# Changes to a nanobody against a bacterial DUF2017 domain-containing protein

Target, a bacterial DUF2017 domain-containing protein: MIPFVRRADGVHLGMSSGERGVLTSLTEQLQQVLDGDLSSDPVAARMFPDAYRDDPDASAEFRRWTESDLVAQKTTNASTVHAWLTGARDGAFTSEDEQAWLRCLTDLRLTIADRLGIVDAATEAQSYGADTGVGLRDVYDWLGYVQEHLVETLTSAR

Starting nanobody, numbered sequentially along the chain: QVQLQESGGGLVAAGGSLRLSCAASGNQSGIIKRGWYRQAPGKERELVASIFLSYFTKYADSVKGRFTISRDNAKNTVYLAMASLKPEDTAVYYCAAGGFRVDLLTGKLTISLAYWGQGTQVTVSS

Co-folded model of the target and the binder:
């Protein structure tokens, strides 16, 4: 299975339709997270590093100003990835597509990493109520594999 | 709706090999689990092998080291390579496909309904 394929005209999306469906759901949910109340979501600390950690008042004001620009950028990245996943875009990635994919995969992994902290602290029993053999960590690891493969494909010799 | 079609079953001597195929057609959005199950006469259906997101595999203890699950994403096909076959492997083999939903707000996965093929007979003679 090859998530990305280098061809003569550049890098192409190679994921199965099932894998595309999972990422489509995740990117849509990421857009909902970004559109929601980020001030109450602990993922915000992972997505928007505090540049003024020593001055909470300055940091809070700076974060509000910076977060709106970064939220717009992250939302645009998710929209680009979603367009590729749903077939609204095809062919070879542009440089903008490559960056949108790398950044969106990072945002998904950061969101899941935050939720893994919550799941690990809660309890084992609820995460495995049905025998799936699959947990949220497996999804996190899979996204890491996808991103690592994209980096390898982008940096490989032509 | 997903439709699954098995092929590759048949009669084989003990110690032999077979390769089962399961082609999937239809809308496969959200399908992230593919697997093989088997049912011998008078027994309950049991998991043989499964693969999640082309990344995580699981095998029944009775087949570890002898059977290998793999997938070809371009053909939407999952394979079960069976080696060192024994008479106790005689069964109807079913392929299955299912989905999981991930909820990013809660971090929980839920199982969605599985799809099943009609089955293919594997008979291992002693």
């Amino acid at each position: 299975m090859i998530p990305f394929v280098r061809r003569a005209d550049g890098v192409h999306l190679g994921m199965s339709s099932g894998e595309r469906g999972v990422l489509t759901s995740l990117t849509e949910q990421l857009q909902q997270v970004l559109d929601g109340d980020l001030s109450s979501d602990p993922v915000a600390a992972r997505m928007f590093p505090d540049a003024y950690r020593d001055d909470p008042d300055a940091s809070a004001e700076f974060r509000r100003w910076t977060e709106s620009d970064l939220v717009a950028q992250k939302t645009t990245n998710a929209s680009t990835v979603h367009a590729w996943l749903t077939g609204a875009r095809d062919g070879a990635f542009t440089s903008e597509d490559e960056q949108a994919w790398l950044r969106c995969l990072t945002d998904l992994r950061l969101t899941i990493a935050d939720r893994l902290g919550i799941v690990d602290a809660a309890t084992e029993a609820q995460s495995y109520g049905a025998d799936t053999g699959v947990g949220l960590r497996d999804v996190y690891d899979w996204l890491g594999y996808v991103q690592e493969h994209l980096v390898e494909t982008l940096t490989s010799a032509r | 709706q997903v439709q699954l079609q098995e092929s590759g079953g048949g009669l084989v001597a003990a110690g032999g090999s077979l390769r089962l195929s399961c082609a999937a057609s239809g809308n496969q959005s959200g399908i992230i689990k593919r697997g093989w199950y088997r049912q011998a006469p008078g027994k309950e259906r049991e998991l043989v092998a499964s693969i999640f997101l082309s990344y995580f595999t699981k095998y029944a203890d009775s087949v570890k080291g002898r059977f290998t699950i793999s997938r070809d994403n371009a053909k939407n096909t999952v394979y079960l390579a069976m080696a060192s076959l024994k008479p106790e492997d005689t069964a109807v083999y079913y392929c299955a496909a299912g989905g999981f939903r991930v909820d990013l707000l809660t971090g929980k996965l839920t199982i969605s309904l599985a799809y099943w093929g009609q089955g293919t007979q594997v008979t291992v003679s002693s």

All structures and binding effects described here were predicted by computation, and none was measured in a laboratory.

## Trial 1: F52D and F100N

When F52D and F100N were introduced, the predicted complex was weaker, and the starting design remained the running best. F52, in the binder's CDR2, had rested against target V134, while F100, in CDR3, had no consistent partner. The variant could not be placed reliably on the target. Aspartate seemed a poor match for a valine, but the two changes could not be judged separately.

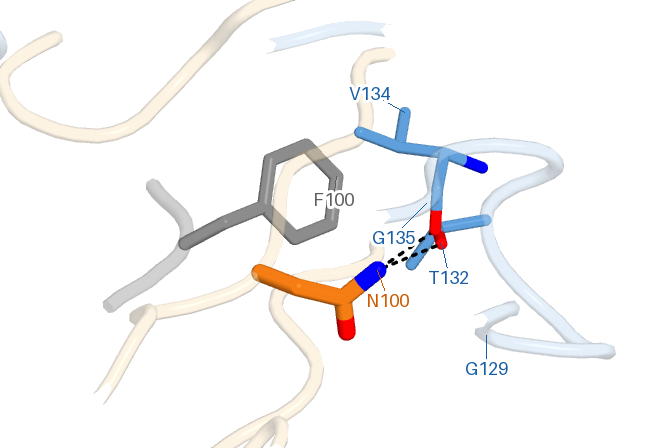
F100N with target G129, T132, V134 and G135, showing the old side chain in gray, the new one in orange and the target residues in blue. These views use one predicted model apiece and draw its polar contacts as dashes; the text goes by what most predictions agree on, which may be fewer bonds.

## Trial 2: F52D and I111D

Pairing F52D with I111D gave what was predicted to be a worse binder, and the pair was dropped. Binder F52 and CDR3 residue I111 had lain against V134 and T132 of the same target loop. Again no dependable binding geometry emerged. Burying carboxylates without compensating partners is costly, which may explain the loss, though F52D was never tried alone.

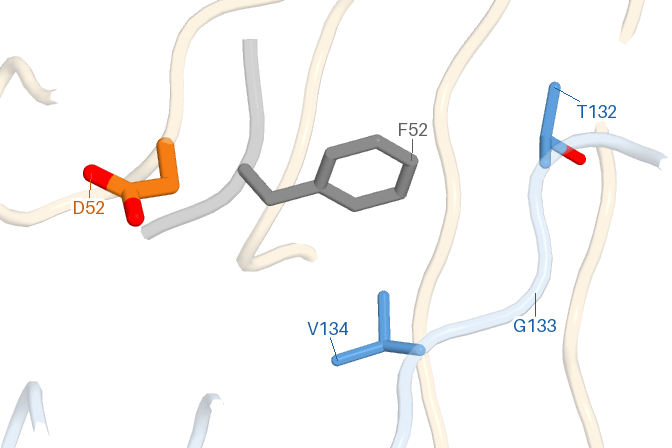
F52D beside target T132, G133 and V134.

## Trial 3: S54G

The S54G variant, set against the running best, was modelled as a roughly equivalent binder and was not kept. The CDR2 serine had only grazed target M1 and E19, and glycine made no lasting contact. Elsewhere, binder K33 picked up target G133 and V134, and framework Y37 met target T132, without a net benefit.

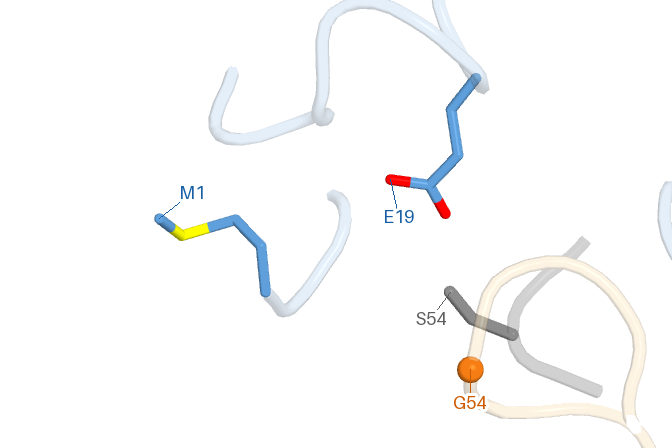
S54G with target M1 and E19.

## Trial 4: L109R

Predicted binding after L109R remained comparable, so leucine stayed. It had packed from CDR3 against target G135 and L136, whereas arginine merely brushed L136. The binder shifted, its K33 forming a salt bridge with target D138, F52 meeting target W142 and Y55 hydrogen-bonding to target E19. Those gains may have offset the lost packing.

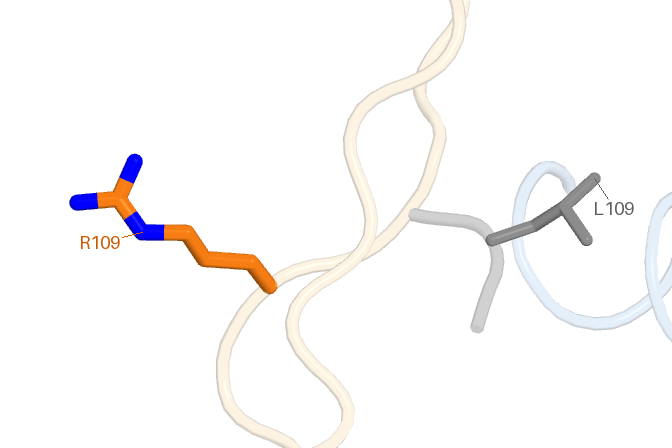
L109R, with the earlier binder superimposed on the new pose and no target residue near enough to draw.

## Trial 5: L104E and G107I

With L104E and G107I, computed binding moved downward, and neither was retained. Binder L104 had nestled among target L26, Q29, L30, T111 and I112, its backbone hydrogen-bonded to Q29 and R115. Glutamate held none of these contacts. Nearby in CDR3, position 107 traded a light touch on target R115 and L136 for one on Q29.

The binder moved, and its V102 lost hold of target L26 and Q29. The likeliest reading was that this largely nonpolar site between helices disfavored a charge, although G107I may have contributed.

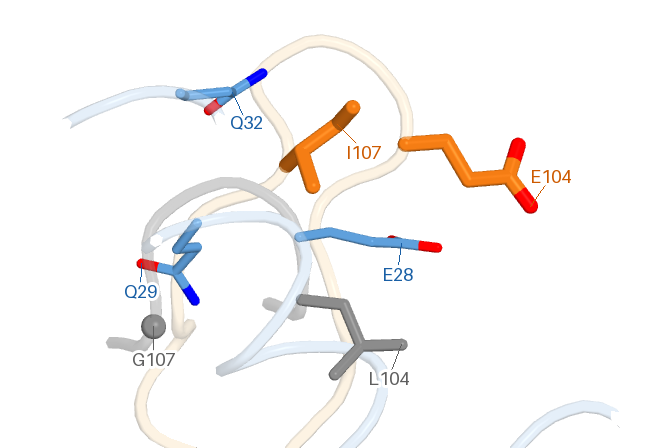
L104E and G107I near target E28, Q29 and Q32, with the earlier binder superimposed on the new pose.

## Trial 6: L105I and G107Y

The expected affinity of the L105I and G107Y variant stayed about level with the running best, which stood. Both CDR3 positions had been marginal at the interface. In a shifted pose, I105 lay against target Q29, Q32 and V33, while Y107 hydrogen-bonded to target D41 and leaned on P42, R115 and I118. Binder L109 lost target G135, but the contacts did not really explain why so much new packing brought no gain.

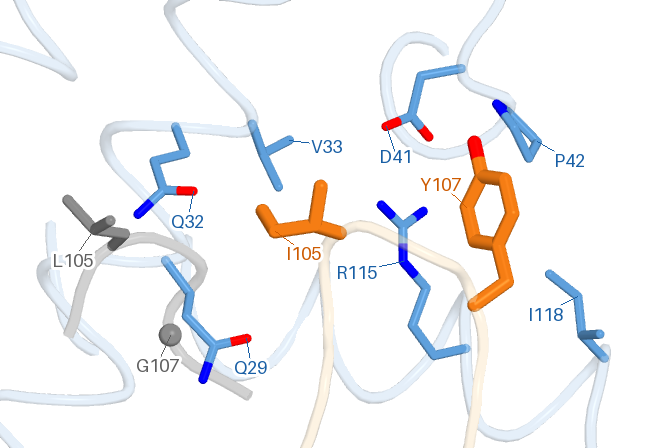
G107Y and L105I with target Q29, Q32, V33, D41, P42, R115 and I118, the earlier binder overlaid on the new pose.

## Trial 7: L104W

Introducing L104W weakened the predicted complex, and the change was discarded. Tryptophan gave up the leucine's whole site, backbone hydrogen bonds included, and lay against target E28. The binder shifted, and its V102 again left target L26 and Q29. This single change suggested that hydrophobicity was not enough at position 104: the indole was probably too large for a space that fitted leucine.

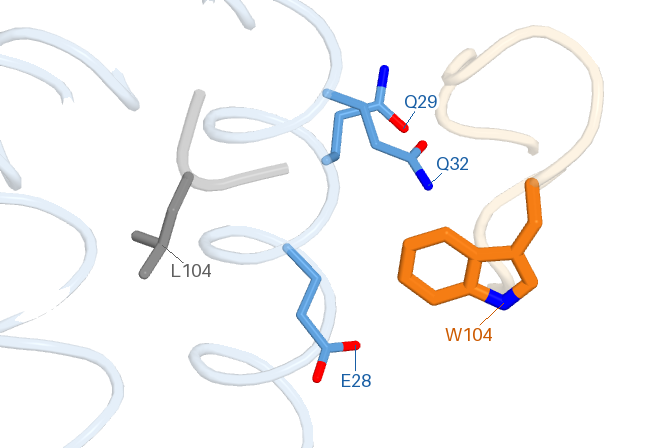
L104W near target E28, Q29 and Q32, with the earlier binder overlaid on the new pose.

## Trial 8: L104Y and G107Q

L104Y with G107Q was predicted to make a far worse binder and was rejected. No reliable complex emerged to show what replaced the leucine's packing or the glycine's glancing contacts. G107Q could have shared the blame, but every replacement of binder L104, charged or aromatic, had accompanied a loss, consistent with a preference for a medium-sized aliphatic side chain.

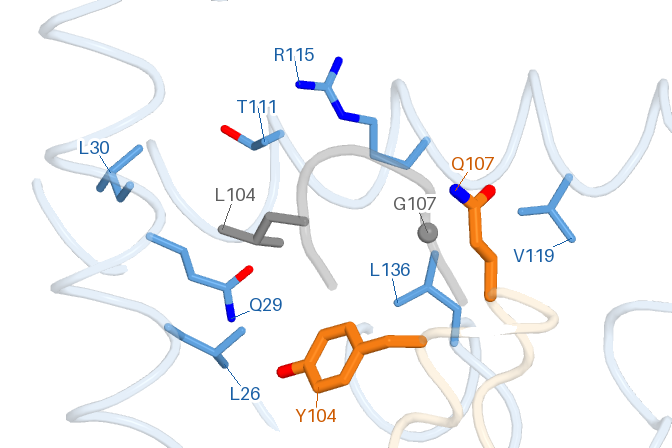
L104Y and G107Q, with the variant laid onto the earlier pose among target L26, Q29, L30, T111, R115, V119 and L136.

## Trial 9: Q28L

Against the running best, the Q28L variant was a stronger predicted binder and took its place. This CDR1 glutamine had skimmed target S17, and leucine found no regular partner. The gains lay elsewhere: binder Y37 hydrogen-bonded to the backbone of target T132, and binder S54 bonded to target E19 through both backbone and side chain. The effect was presumably indirect, perhaps through the way CDR1 settled.

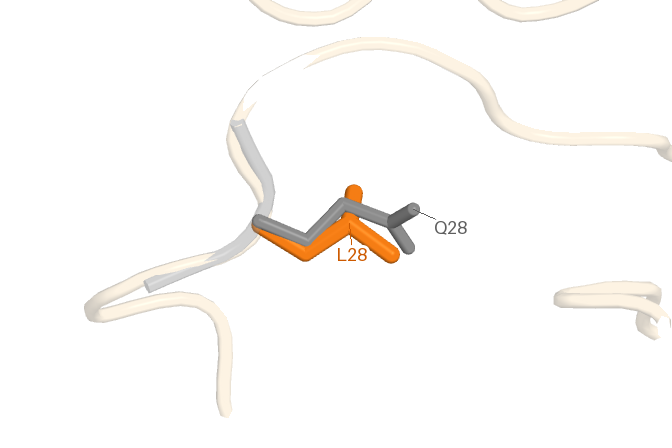
Q28L, with the earlier binder superimposed on the new pose and no target residue near enough to draw.

## Trial 10: L53I and F100Q

Modelled binding deteriorated after L53I and F100Q, leaving the Q28L design as the running best. Binder L53 had packed against target W142, but isoleucine sat by G18 and E19. Binder F100, by now lying on target V134 and V139, kept only V134 as glutamine. The pose changed, breaking the backbone bond from binder S54 to target E19. Either β-branching at 53 or the lost ring at 100 could have been responsible.

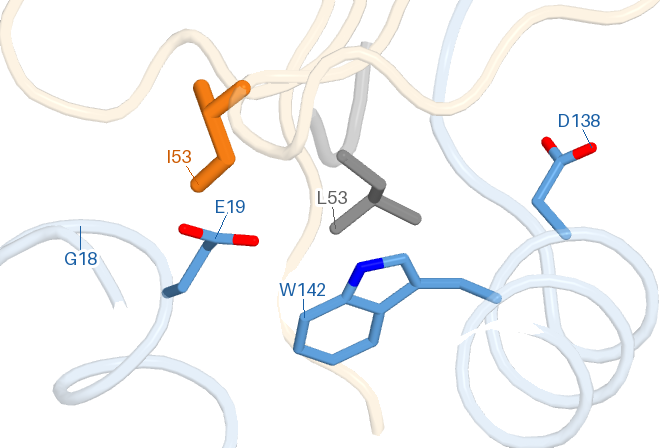
L53I with target G18, E19, D138 and W142.

## Trial 11: L109V and I111V

For L109V with I111V, the direction of predicted binding was upward, and both were carried forward. Binder L109 had been resting on target G135, whereas valine reached V134, G135 and L136. Binder V111 kept the isoleucine's contact with target T132 and added V134. Shorter nonpolar side chains may have let CDR3 sit closer to this glycine-containing loop, though neither was tested alone.

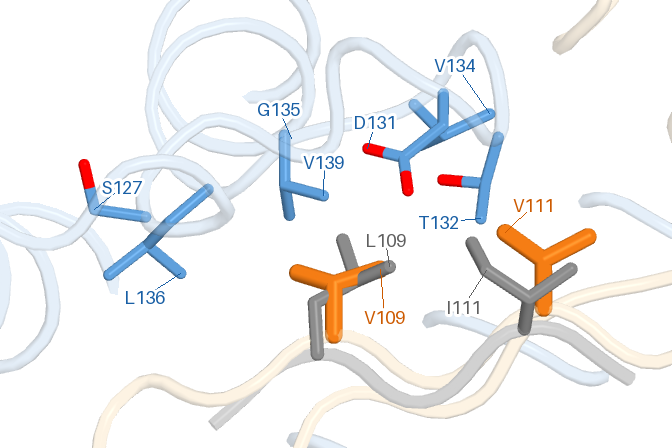
L109V and I111V with target residues including T132, V134, G135 and L136.

## Trial 12: S50Y and K58Y

The computed affinity of the S50Y and K58Y variant sank below the running best, so both CDR2 changes were dropped. Binder K58 had formed a salt bridge with target D138, and tyrosine offered no stable contact in return. Y50, like the serine, only skirted the target loop around G133. Binder F56 also came away from target D141 and W142. The lost charge pair was a plausible cause, though added bulk at 50 could not be excluded.

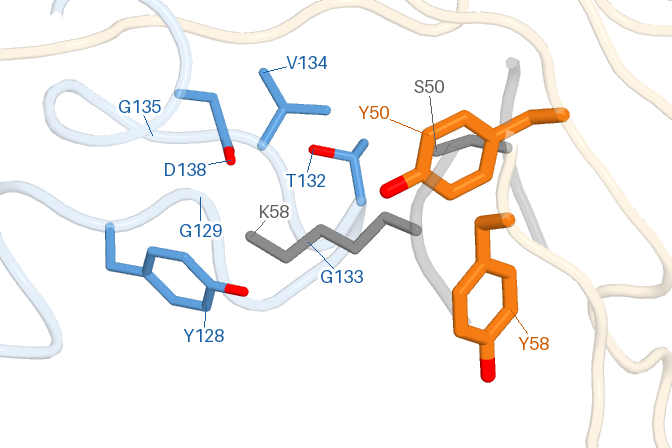
K58Y and S50Y with target residues including T132, G133, V134 and D138.

## Trial 13: K33E and K108T

When K33E and K108T were introduced, the modelled complex was tighter, and this became the running best. In CDR1, K33 had packed against target V134, which glutamate only grazed. Position 108 in CDR3 had no settled contact before or after. Binder K58 gained a hydrogen bond to the backbone of target G133, while binder V111 lost target V134. Shedding positive charge near an acidic surface was no obvious advantage, and the contacts left the gain largely unexplained.

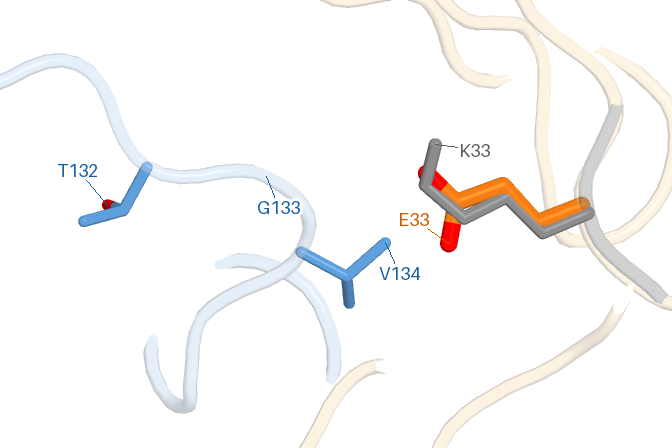
K33E beside target T132, G133 and V134.

## Trial 14: F52R and F100Y

F52R with F100Y yielded a far worse predicted binder, and neither was kept. Binder F52 had lain on target V134 and D138. Arginine retained V134, formed a salt bridge with D138 and hydrogen-bonded to the G133 backbone, while binder K58 lost its own bond there. At 100, tyrosine kept target V134 and V139 but lost V22. Arginine may have competed with K58, or the new polar groups may have been costly to bury.

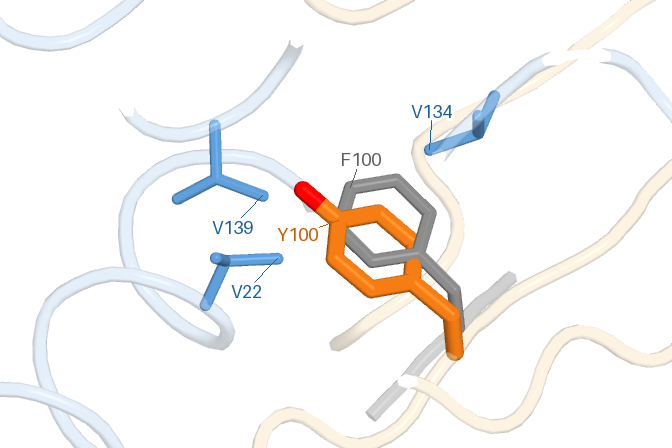
F100Y with target V22, V134 and V139.

## Trial 15: Y55G and L105S

The Y55G and L105S variant was computed to bind more strongly than the running best and replaced it. Locally, contact diminished: glycine scarcely reached target Y145, where tyrosine had packed, and position 105 lost its backbone hydrogen bond to target R115.

Elsewhere, binder L53 left target W142 and made a main-chain hydrogen bond with M1, binder F52 moved from target D138 onto W142, and binder Y37 bonded to the backbone of target G133. Glycine may have freed CDR2 to rearrange, but its share could not be separated from that of L105S.

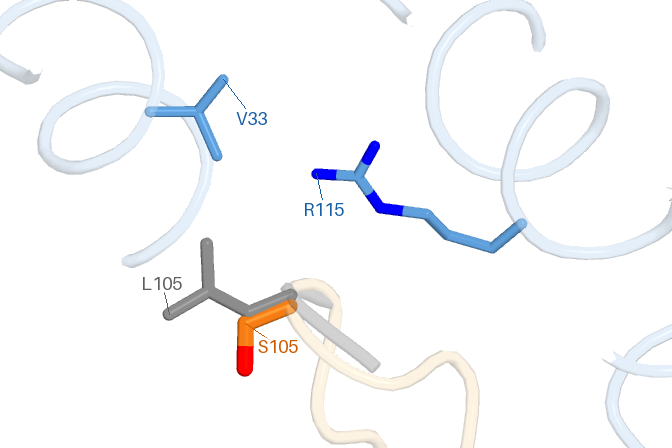
L105S with target V33 and R115.

## Trial 16: I32G and S54Y

Predicted binding deteriorated sharply after I32G and S54Y, and the pair was discarded. In CDR1, I32 had covered target G18 and V22, which glycine could not do. Binder Y54 packed against target M1, I2 and Y145, but lacked the serine's side-chain bond to E19 and backbone bond to Y145. Binder Y37 also let go of target T132. Lost nonpolar packing and crowding by tyrosine were both credible causes.

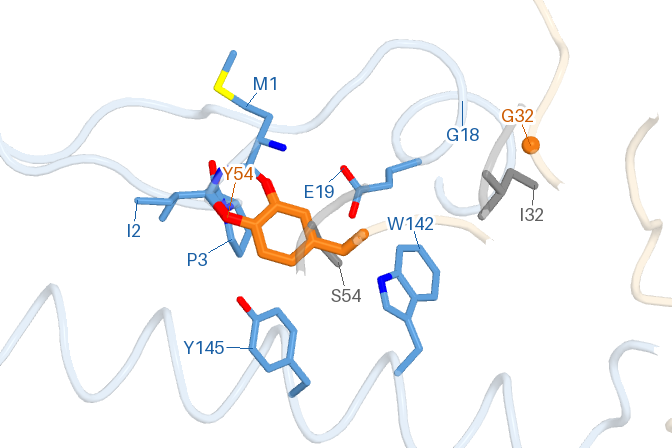
S54Y and I32G with target M1, I2, P3, G18, E19, W142 and Y145.

## Trial 17: L113M

The L113M variant's expected affinity stayed about level with the running best, and leucine was retained. Either side chain at this CDR3 position only brushed target T132, so the conservative swap probably had little to act on.

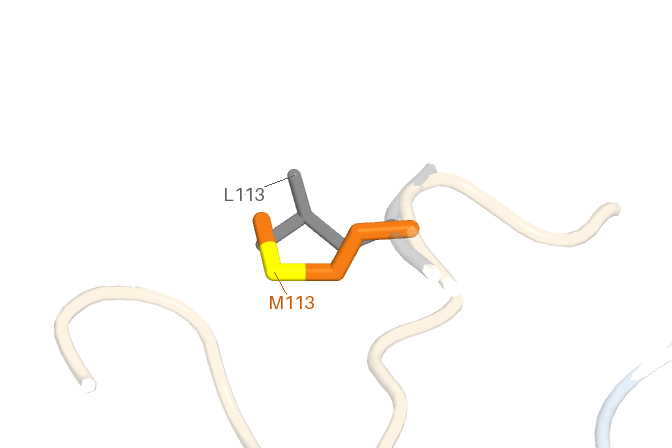
L113M, with no target residue near enough to draw.

## The final design

The overall best came from trial 15 and carried Q28L, K33E, Y55G, L105S, K108T, L109V and I111V. It was predicted to bind far better than the start, with a confidently modelled interface.

Final sequence: QVQLQESGGGLVAAGGSLRLSCAASGNLSGIIERGWYRQAPGKERELVASIFLSGFTKYADSVKGRFTISRDNAKNTVYLAMASLKPEDTAVYYCAAGGFRVDLSTGTVTVSLAYWGQGTQVTVSS

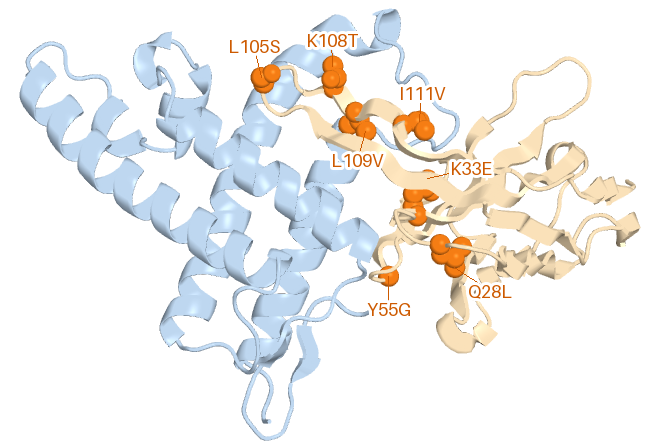
The whole final complex, with the target in pale blue, the binder in pale orange and side chains that differ from the start as orange spheres.

## What this target wants from a binder

The predictions favored aliphatic side chains against the target's helices. The clearest case was binder L104 among target Q29, L30, T111 and I112, with backbone bonds to Q29 and R115. Binder V102 on target L26 and binder I32 on target G18 and V22 extended that packing. Around the target loop from T132 to L136, they favored valines at binder 109 and 111 and phenylalanines at 52 and 100.

The favored polar contacts joined binder S54 to target E19, binder K58 to target D138, and binder Y37 to the target backbone from D131 to G133. Binder F56 supplied a ring against target W142 and Y145.

The predictions argued against charge or aromatic bulk at binder 104. On the evidence of paired changes, they also disfavored charge at 52 or 111, polar groups at 100, glycine at 32 and tyrosine at 54 or 58. Extra contacts alone did not ensure better predicted binding, and several of the retained changes made side chains smaller.